The target was a DUF3024 domain-containing protein from Vibrio.

Its sequence: MAFSEFECARYLKMMEQCVEAIRPPQAIRAQIDFVAEIDNQSLMLYELSSSFSRDGSTQRYPVAKITYVKTKKHWVLYGMRASGKWMKHSTHTLLELAIGTLQADPDSNFFG

The starting nanobody: QVQLQESGGGLVQPGGSLRLSCAASGSELEAYLMGWYRQTPGNQRELVATITNDGSPFYADSLKGRFTISRENAENTVYLQMNSLKPEDTAIYYCKYMFLSPSGRIKGYWGQGTQVTVSS

Predicted structure:
Amino acid sequence: MAFSEFECARYLKMMEQCVEAIRPPQAIRAQIDFVAEIDNQSLMLYELSSSFSRDGSTQRYPVAKITYVKTKKHWVLYGMRASGKWMKHSTHTLLELAIGTLQADPDSNFFG
Amino acid sequence: QVQLQESGGGLVQPGGSLRLSCAASGSELEAYLMGWYRQTPGNQRELVATITNDGSPFYADSLKGRFTISRENAENTVYLQMNSLKPEDTAIYYCKYMFLSPSGRIKGYWGQGTQVTVSS
């Protein structure tokens, strides 16, 4: 079952706080930025970049997703591999723990 | 290669203060973001505060205004002033700097950590 409207608003706000904590200053956001979105039962994080596009367009690079697994009642944090495949990073009982892990990036798996 | 070194940790009584600092060496690039995180045994590393190179701070909601992040642009240095310390603040404190790499992507670097212990 998809998230309720209240759940979407709450989860997006939590992800937006993660984005704001690591967001580039305003002066360079035309070149590089982050955006958070909800997609069904997943919270998505994208890196936006126009620095190396051939036509000056903004490209969206998936960085992370956090998916609620209803049957297990937990959240799974995934990172994007260079291969273009999602790779499971960690599992959390609480969404804020998954977001905290992403935000900290203690193993340098998401940012860099 | 970028290297980060934290300093200023130590043992302090509840209600006391400490000032952490972190300096970057090994790169002429300016970090666009500098930050402090902390970790207790058995728990995940958590954000404390970040600050952009233009001086805009961000604080984790749980700090209740007891901590202040600041920076020194000329030396690529970040500080964390910690006041009214509580036993719950006992942790290893890590600095993290984030750079816009020449490839146009974001790259982060961690310091080694400094222990803060708040004990009566």
């Amino acid at each position: 079952m998809a998230f309720s409207e209240f759940e979407c608003a709450r989860y997006l706000k939590m992800m937006e706080q993660c984005v704001e904590a690591i967001r580039p200053p305003q002066a360079i956001r035309a070149q590089i930025d982050f955006v958070a979105e909800i997609d069904n039962q997943s919270l998505m994080l994208y890196e936006l970049s126009s620095s190396f596009s051939r036509d000056g367009s903004t490209q969206r690079y998936p960085v992370a997703k956090i998916t609620y697994v209803k049957t297990k009642k937990h959240w799974v944090l995934y990172g994007m591999r260079a291969s273009g495949k999602w790779m499971k990073h960690s599992t959390h009982t609480l969404l804020e723990l998954a977001i905290g892990t992403l935000q900290a990036d203690p193993d340098s798996n998401f940012f860099g | 290669q970028v290297q980060l070194q934290e300093s200023g940790g130590g043992l302090v009584q509840p209600g006391g203060s400490l000032r952490l600092s972190c300096a970057a060496s090994g790169s002429e690039l300016e970090a666009y973001l500098m930050g402090w995180y902390r970790q207790t045994p058995g728990n995940q590393r958590e954000l404390v505060a970040t600050i952009t190179n233009d001086g805009s701070p961000f604080y984790a909601d749980s700090l209740k205004g007891r901590f202040t992040i600041s920076r020194e642009n000329a030396e690529n240095t970040v500080y964390l002033q910690m006041n009214s310390l509580k036993p719950e603040d006992t942790a290893i404190y890590y600095c993290k700097y984030m750079f816009l790499s020449p490839s146009g992507r974001i790259k982060g670097y961690w310091g080694q950590g400094t222990q803060v212990t708040v004990s009566s």

Every structure and binding outcome here was a computational prediction, and none was measured.

The first variant combined Y32N in the binder's CDR1 with F58N in CDR2, numbering sequentially along the chain, and it ranked far lower than the starting design, our reference. Y32 had rested against the target's P24 and P25 and hydrogen-bonded to the backbone of its I22, while F58 had covered target E20 and A21. With both aromatic rings replaced by small polar amides, the binder could not be placed reliably. Lost packing was a plausible cause, though this pair could not tell us which mutation mattered.

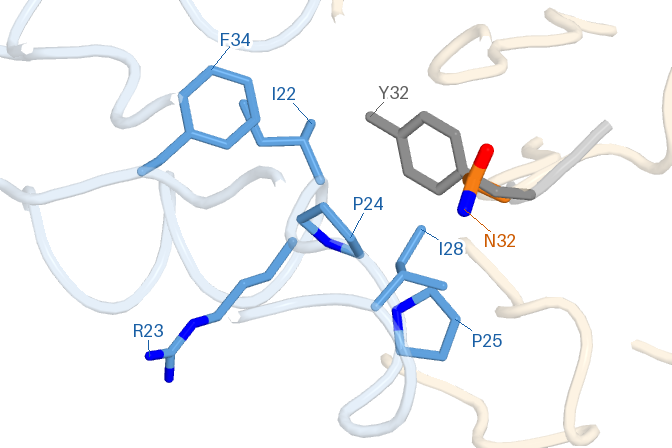
Y32N laid onto the reference pose, with the old side chain in gray, the new one in orange and target residues, including I22, P24 and P25, in blue. The close-ups each come from a single predicted structure, whose polar contacts are dashed; the text goes by what most predictions agree on, which may be fewer bonds.

Next came N53D in CDR2, and predicted affinity decreased sharply. N53 had only grazed target P25, yet the variant had no dependable binding pose. Aspartate is nearly the same shape as asparagine, so suspicion fell on the negative charge, introduced right beside the binder's own D54.

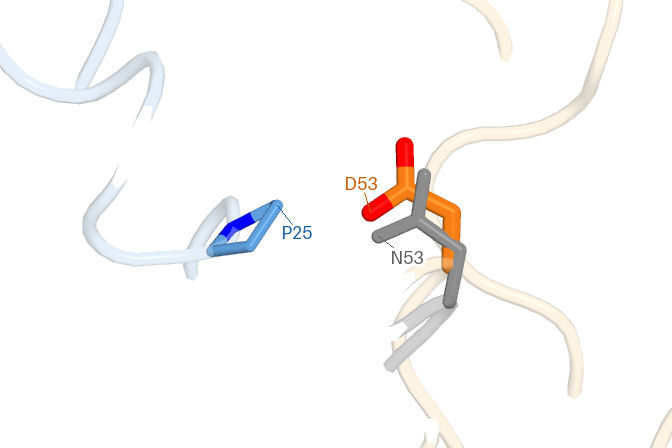
N53D beside target P25.

T50V, also in CDR2, was expected to hurt badly. The threonine had made a hydrogen bond to the backbone of target A21, and with valine no convincing complex emerged. Valine keeps threonine's branched shape but has a methyl in place of the hydroxyl, which suggested that the hydrogen bond was what counted here.

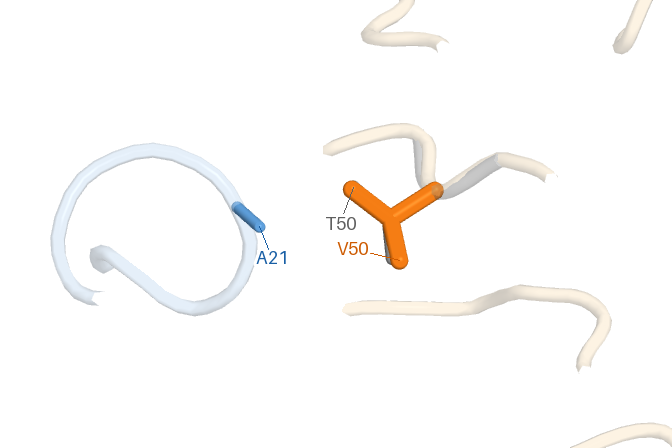
T50V laid onto the reference pose, with target A21.

Then we had Y32N by itself, which ranked far below the reference. Without the tyrosine to cover target P24 and P25 and reach the backbone of I22, the binder's placement became uncertain. This mutation was therefore damaging even with binder F58 intact. Aromatic rings stack well on prolines, and a short amide is probably a poor substitute.

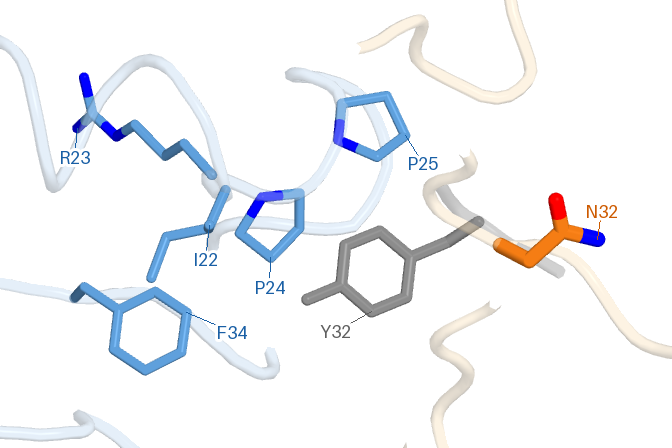
Y32N overlaid on the reference pose, near target I22, R23, P24 and P25.

With N53S, predicted affinity increased. Serine brushed target P25 just as lightly as asparagine had, so the local contacts did not explain the gain. Over in CDR3, however, the backbone of binder I106 picked up a hydrogen bond to target E47. Perhaps a smaller neutral residue let the binder settle a little differently. This variant became the reference.

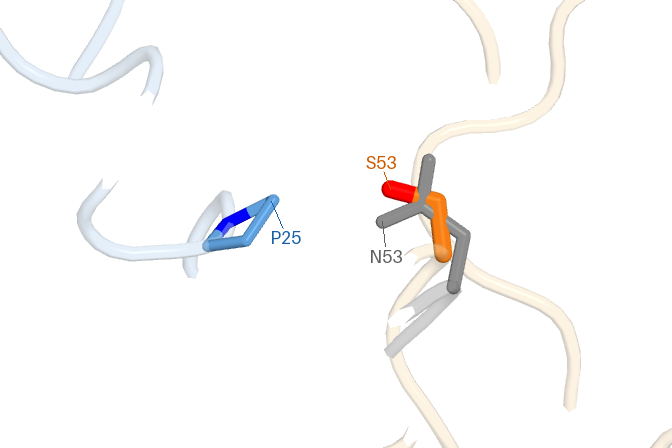
N53S beside target P25.

On that background, T50V again ranked far lower. Valine could not supply the threonine's hydrogen bond to the backbone of target A21, and the prediction gave no trustworthy pose. Serine at binder position 53 had apparently done nothing to relieve the need for that hydroxyl.

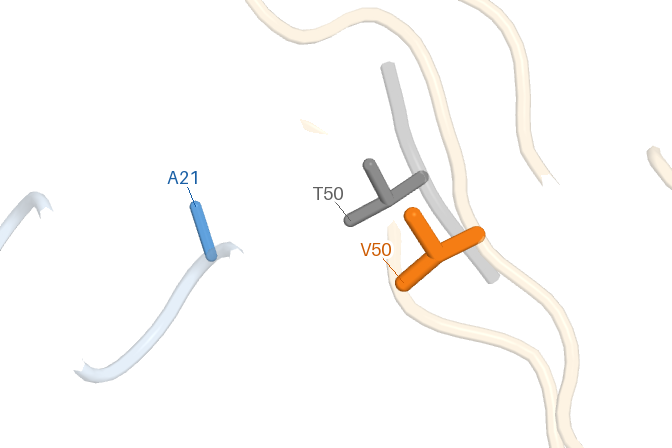
T50V next to target A21.

The following variant paired Y32W with L33F in CDR1, and its predicted affinity decreased steeply. In the reference, L33 lay against target I22, while Y32 bonded to that residue's backbone and covered the two nearby prolines. After both were enlarged, the binding arrangement was unresolved. The bigger rings may have crowded this patch, and tryptophan also lacks tyrosine's hydroxyl, but neither mutation was tested alone.

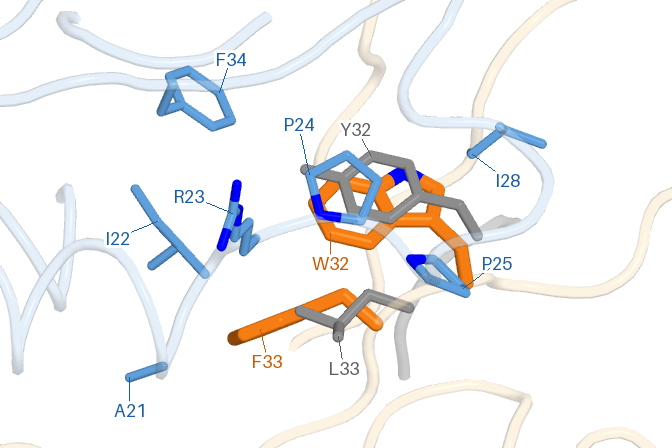
Y32W and L33F among target residues including A21, I22, P24 and P25.

Y32G together with S53Y was expected to hurt a great deal. Glycine removed the side chain that had engaged target I22, P24 and P25, while tyrosine put bulk where serine had scarcely reached P25. No reliable pose remained. A new ring in CDR2 evidently did not make up for the one taken from CDR1, although we could not say whether it did harm of its own.

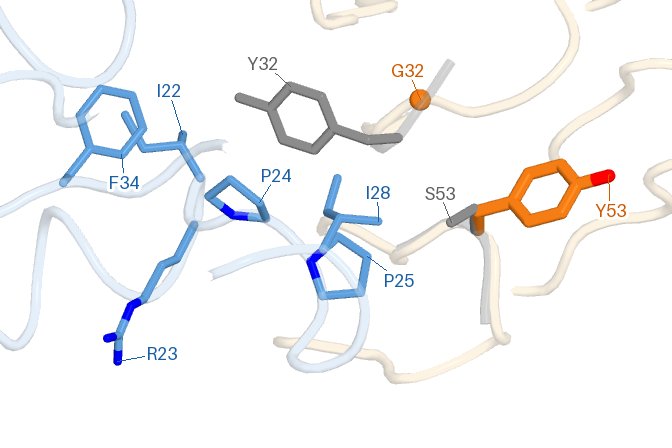
Y32G and S53Y laid onto the reference pose, with target I22, P24, P25 and I28.

Y32N then returned, now alongside the retained N53S, and ranked far lower. As before, giving up the tyrosine's contacts with target I22, P24 and P25 left the binder without a well-defined position. The gain in CDR2 did not seem to lessen the dependence on CDR1.

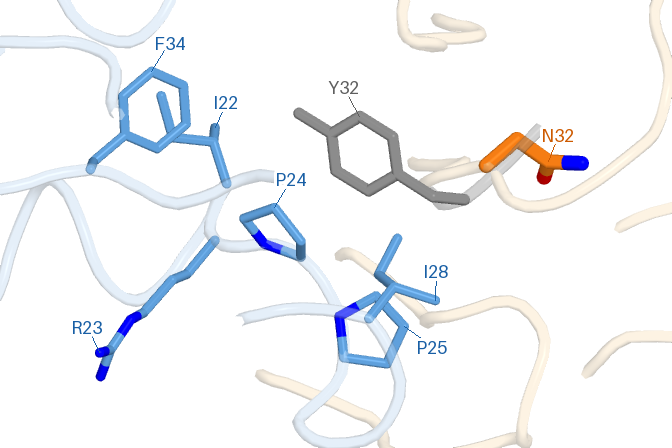
Y32N superimposed on the reference pose, facing target I22, P24, P25 and I28.

In CDR3, I106V increased predicted affinity. The isoleucine had packed against target I32, F34 and E47, with its backbone hydrogen-bonded to target E47 and G112. Valine kept all of that and also touched target F111, while binder D54 came to rest on target P25. Valine is branched and hydrophobic like isoleucine but one carbon smaller, so it may have allowed a closer fit. The reference now carried N53S and I106V.

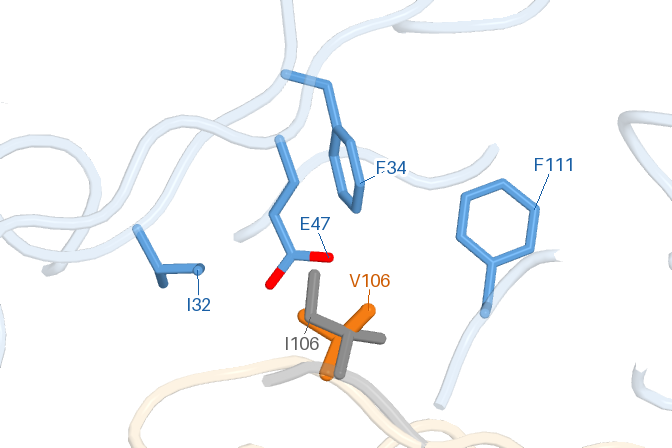
I106V with target I32, F34, E47 and F111.

Against this reference, Y32N once more brought a large decrease in predicted affinity. The tyrosine by now reached target I28 as well as P24 and P25, and still bonded to the backbone of I22. Asparagine yielded no credible complex, consistent with its being too short and polar to cover that surface.

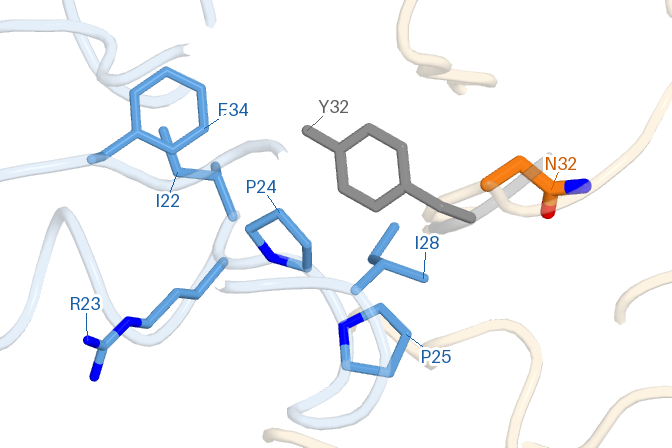
Y32N placed on the reference pose, with target I22, P24, P25 and I28 nearby.

Back in CDR2, S53D ranked far below the reference. This time there was a pose to inspect: aspartate skimmed target P25 much as serine had, but the neighbouring binder residue D54 lost its packing on that proline. Two adjacent carboxylates may have repelled each other and disturbed the loop. That reading also fitted N53D, since aspartate was expected to hurt whichever neutral residue it replaced.

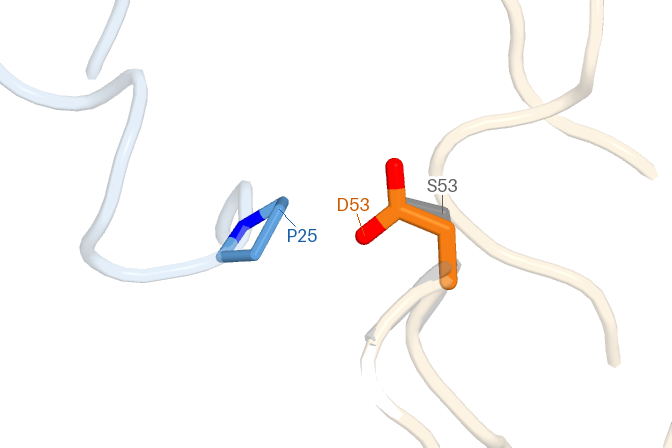
S53D beside target P25.

When Y32R was introduced, predicted affinity decreased greatly. The tyrosine's packing on target P24, P25 and I28 disappeared, along with its bond to I22. Arginine instead hydrogen-bonded to the backbones of target E20 and R23, and the binder adopted a different pose. New polar contacts from a long, flexible side chain were apparently no replacement for a ring lying on a nonpolar surface.

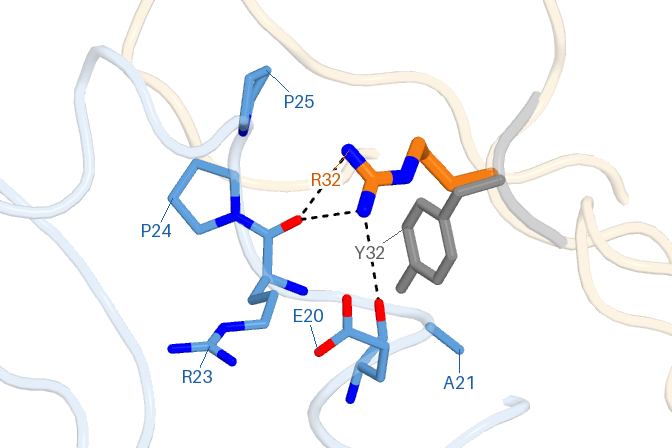
Y32R with the old binder laid onto the new pose, showing target E20, A21, R23, P24 and P25.

The next variant combined M34S in CDR1 with G108T in CDR3, and it ranked higher. Binder position 34 had no persistent contact with the target as either methionine or serine. Binder G108 had made only glancing contact with the target's S108 and F111, whereas threonine hydrogen-bonded to the F111 backbone. That bond was an attractive explanation, but an indirect effect of M34S could not be excluded.

Other contacts shifted too. Binder Q44 gained packing on target T101, binder R45 bonded to the backbone of target D105, and binder L100 reached target Q31. Meanwhile, binder Y37 left target A104, and the bonds from binder Y32 and Q44 to the backbones of target I22 and L97, respectively, were lost. This hinted that Y32 mattered more for its ring than for its hydrogen bond. Both mutations were carried into the reference.

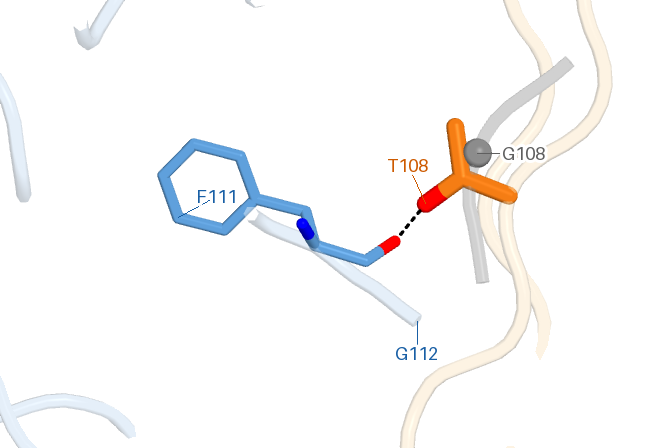
G108T with target F111 and G112.

T52N in CDR2 with M98L in CDR3 was expected to hurt severely. Asparagine kept the threonine's contact with target P25. Methionine, however, had spanned target I22 and F111, and leucine reached only I22. The recently gained contacts of binder Q44, R45 and L100 also vanished, although binder Y32 recovered its bond to target I22 and binder Y37 engaged target Q103 and A104. Leucine's shorter reach might have been responsible, but the two mutations were not separated.

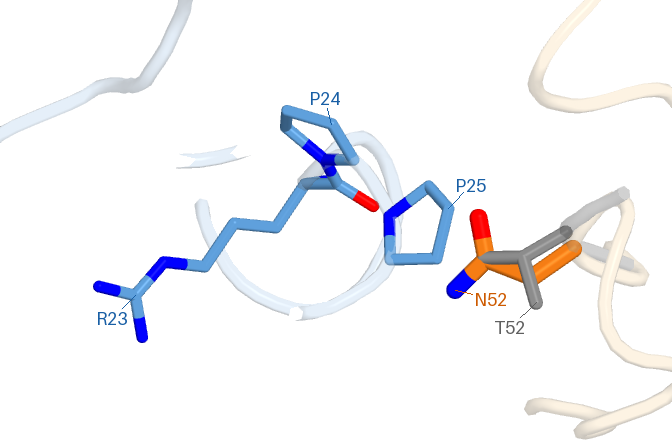
T52N near target R23, P24 and P25.

With F58E in CDR2, the design ranked far lower than the reference. Phenylalanine had lain against E20 and A21 on a target helix, and glutamate found no lasting contact. It probably suffered both from losing the ring and from bringing a negative charge near target E20. In the binder's framework, Q44, R45 and L47 lost contacts with target T101, D105 and Q103, respectively, and added contacts from binder Y32 and Y37 did not compensate.

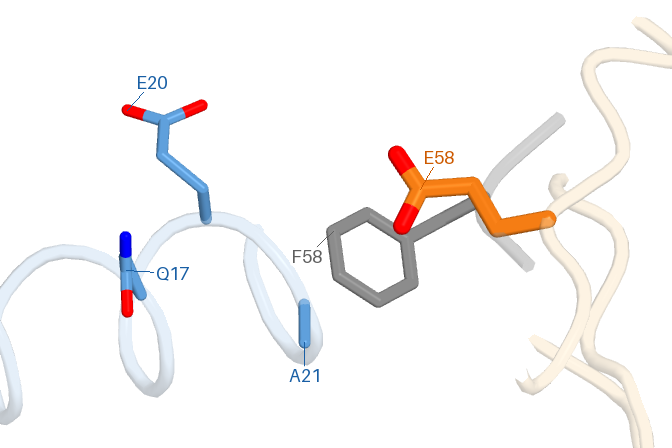
F58E with target Q17, E20 and A21.

The best design overall therefore carried M34S, N53S, I106V and G108T. It ranked far higher than the starting nanobody, and its interface was predicted with confidence.

Its sequence: QVQLQESGGGLVQPGGSLRLSCAASGSELEAYLSGWYRQTPGNQRELVATITSDGSPFYADSLKGRFTISRENAENTVYLQMNSLKPEDTAIYYCKYMFLSPSGRVKTYWGQGTQVTVSS

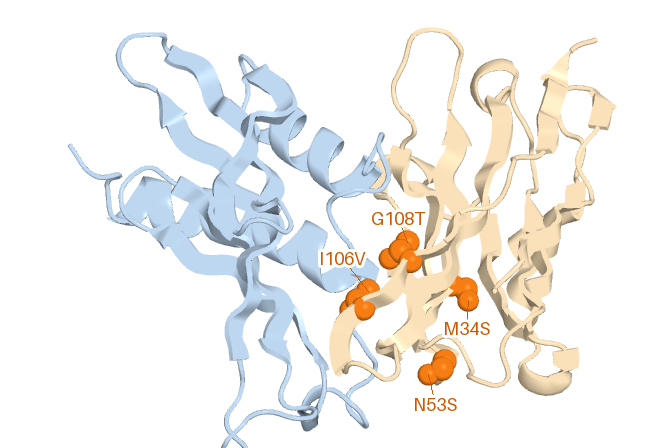
The whole final complex, with the target in pale blue, the binder in pale orange and the side chains that differ from the start as orange spheres.

So what did this target want from a binder? Along the target's stretch from E20 to I28, the predictions favored aromatic packing, with tyrosine at binder position 32 over the prolines and phenylalanine at 58 against the helix. They also favored threonine at 50, whose hydroxyl reached the target backbone, and a small neutral serine at 53.

In CDR3, they favored a compact hydrophobic valine at 106, against target I32 and F34. The best design kept methionine at 98 to bridge target I22 and F111, and had threonine at 108 to bond with the F111 backbone, a choice tested only together with serine at 34. A salt bridge from binder R105 to target E47 and framework contacts from Q44, R45, L47 and W110 also contributed to the modelled interface, though no variant probed them.

The predictions argued against asparagine or arginine at binder position 32, valine at 50, aspartate at 53 and glutamate at 58. As pairs, they also disfavored Y32W with L33F, Y32G with S53Y, and T52N with M98L. Overall, they favored keeping the two aromatic anchors and the hydroxyl at 50, and adjusting the fit around them with small, uncharged side chains.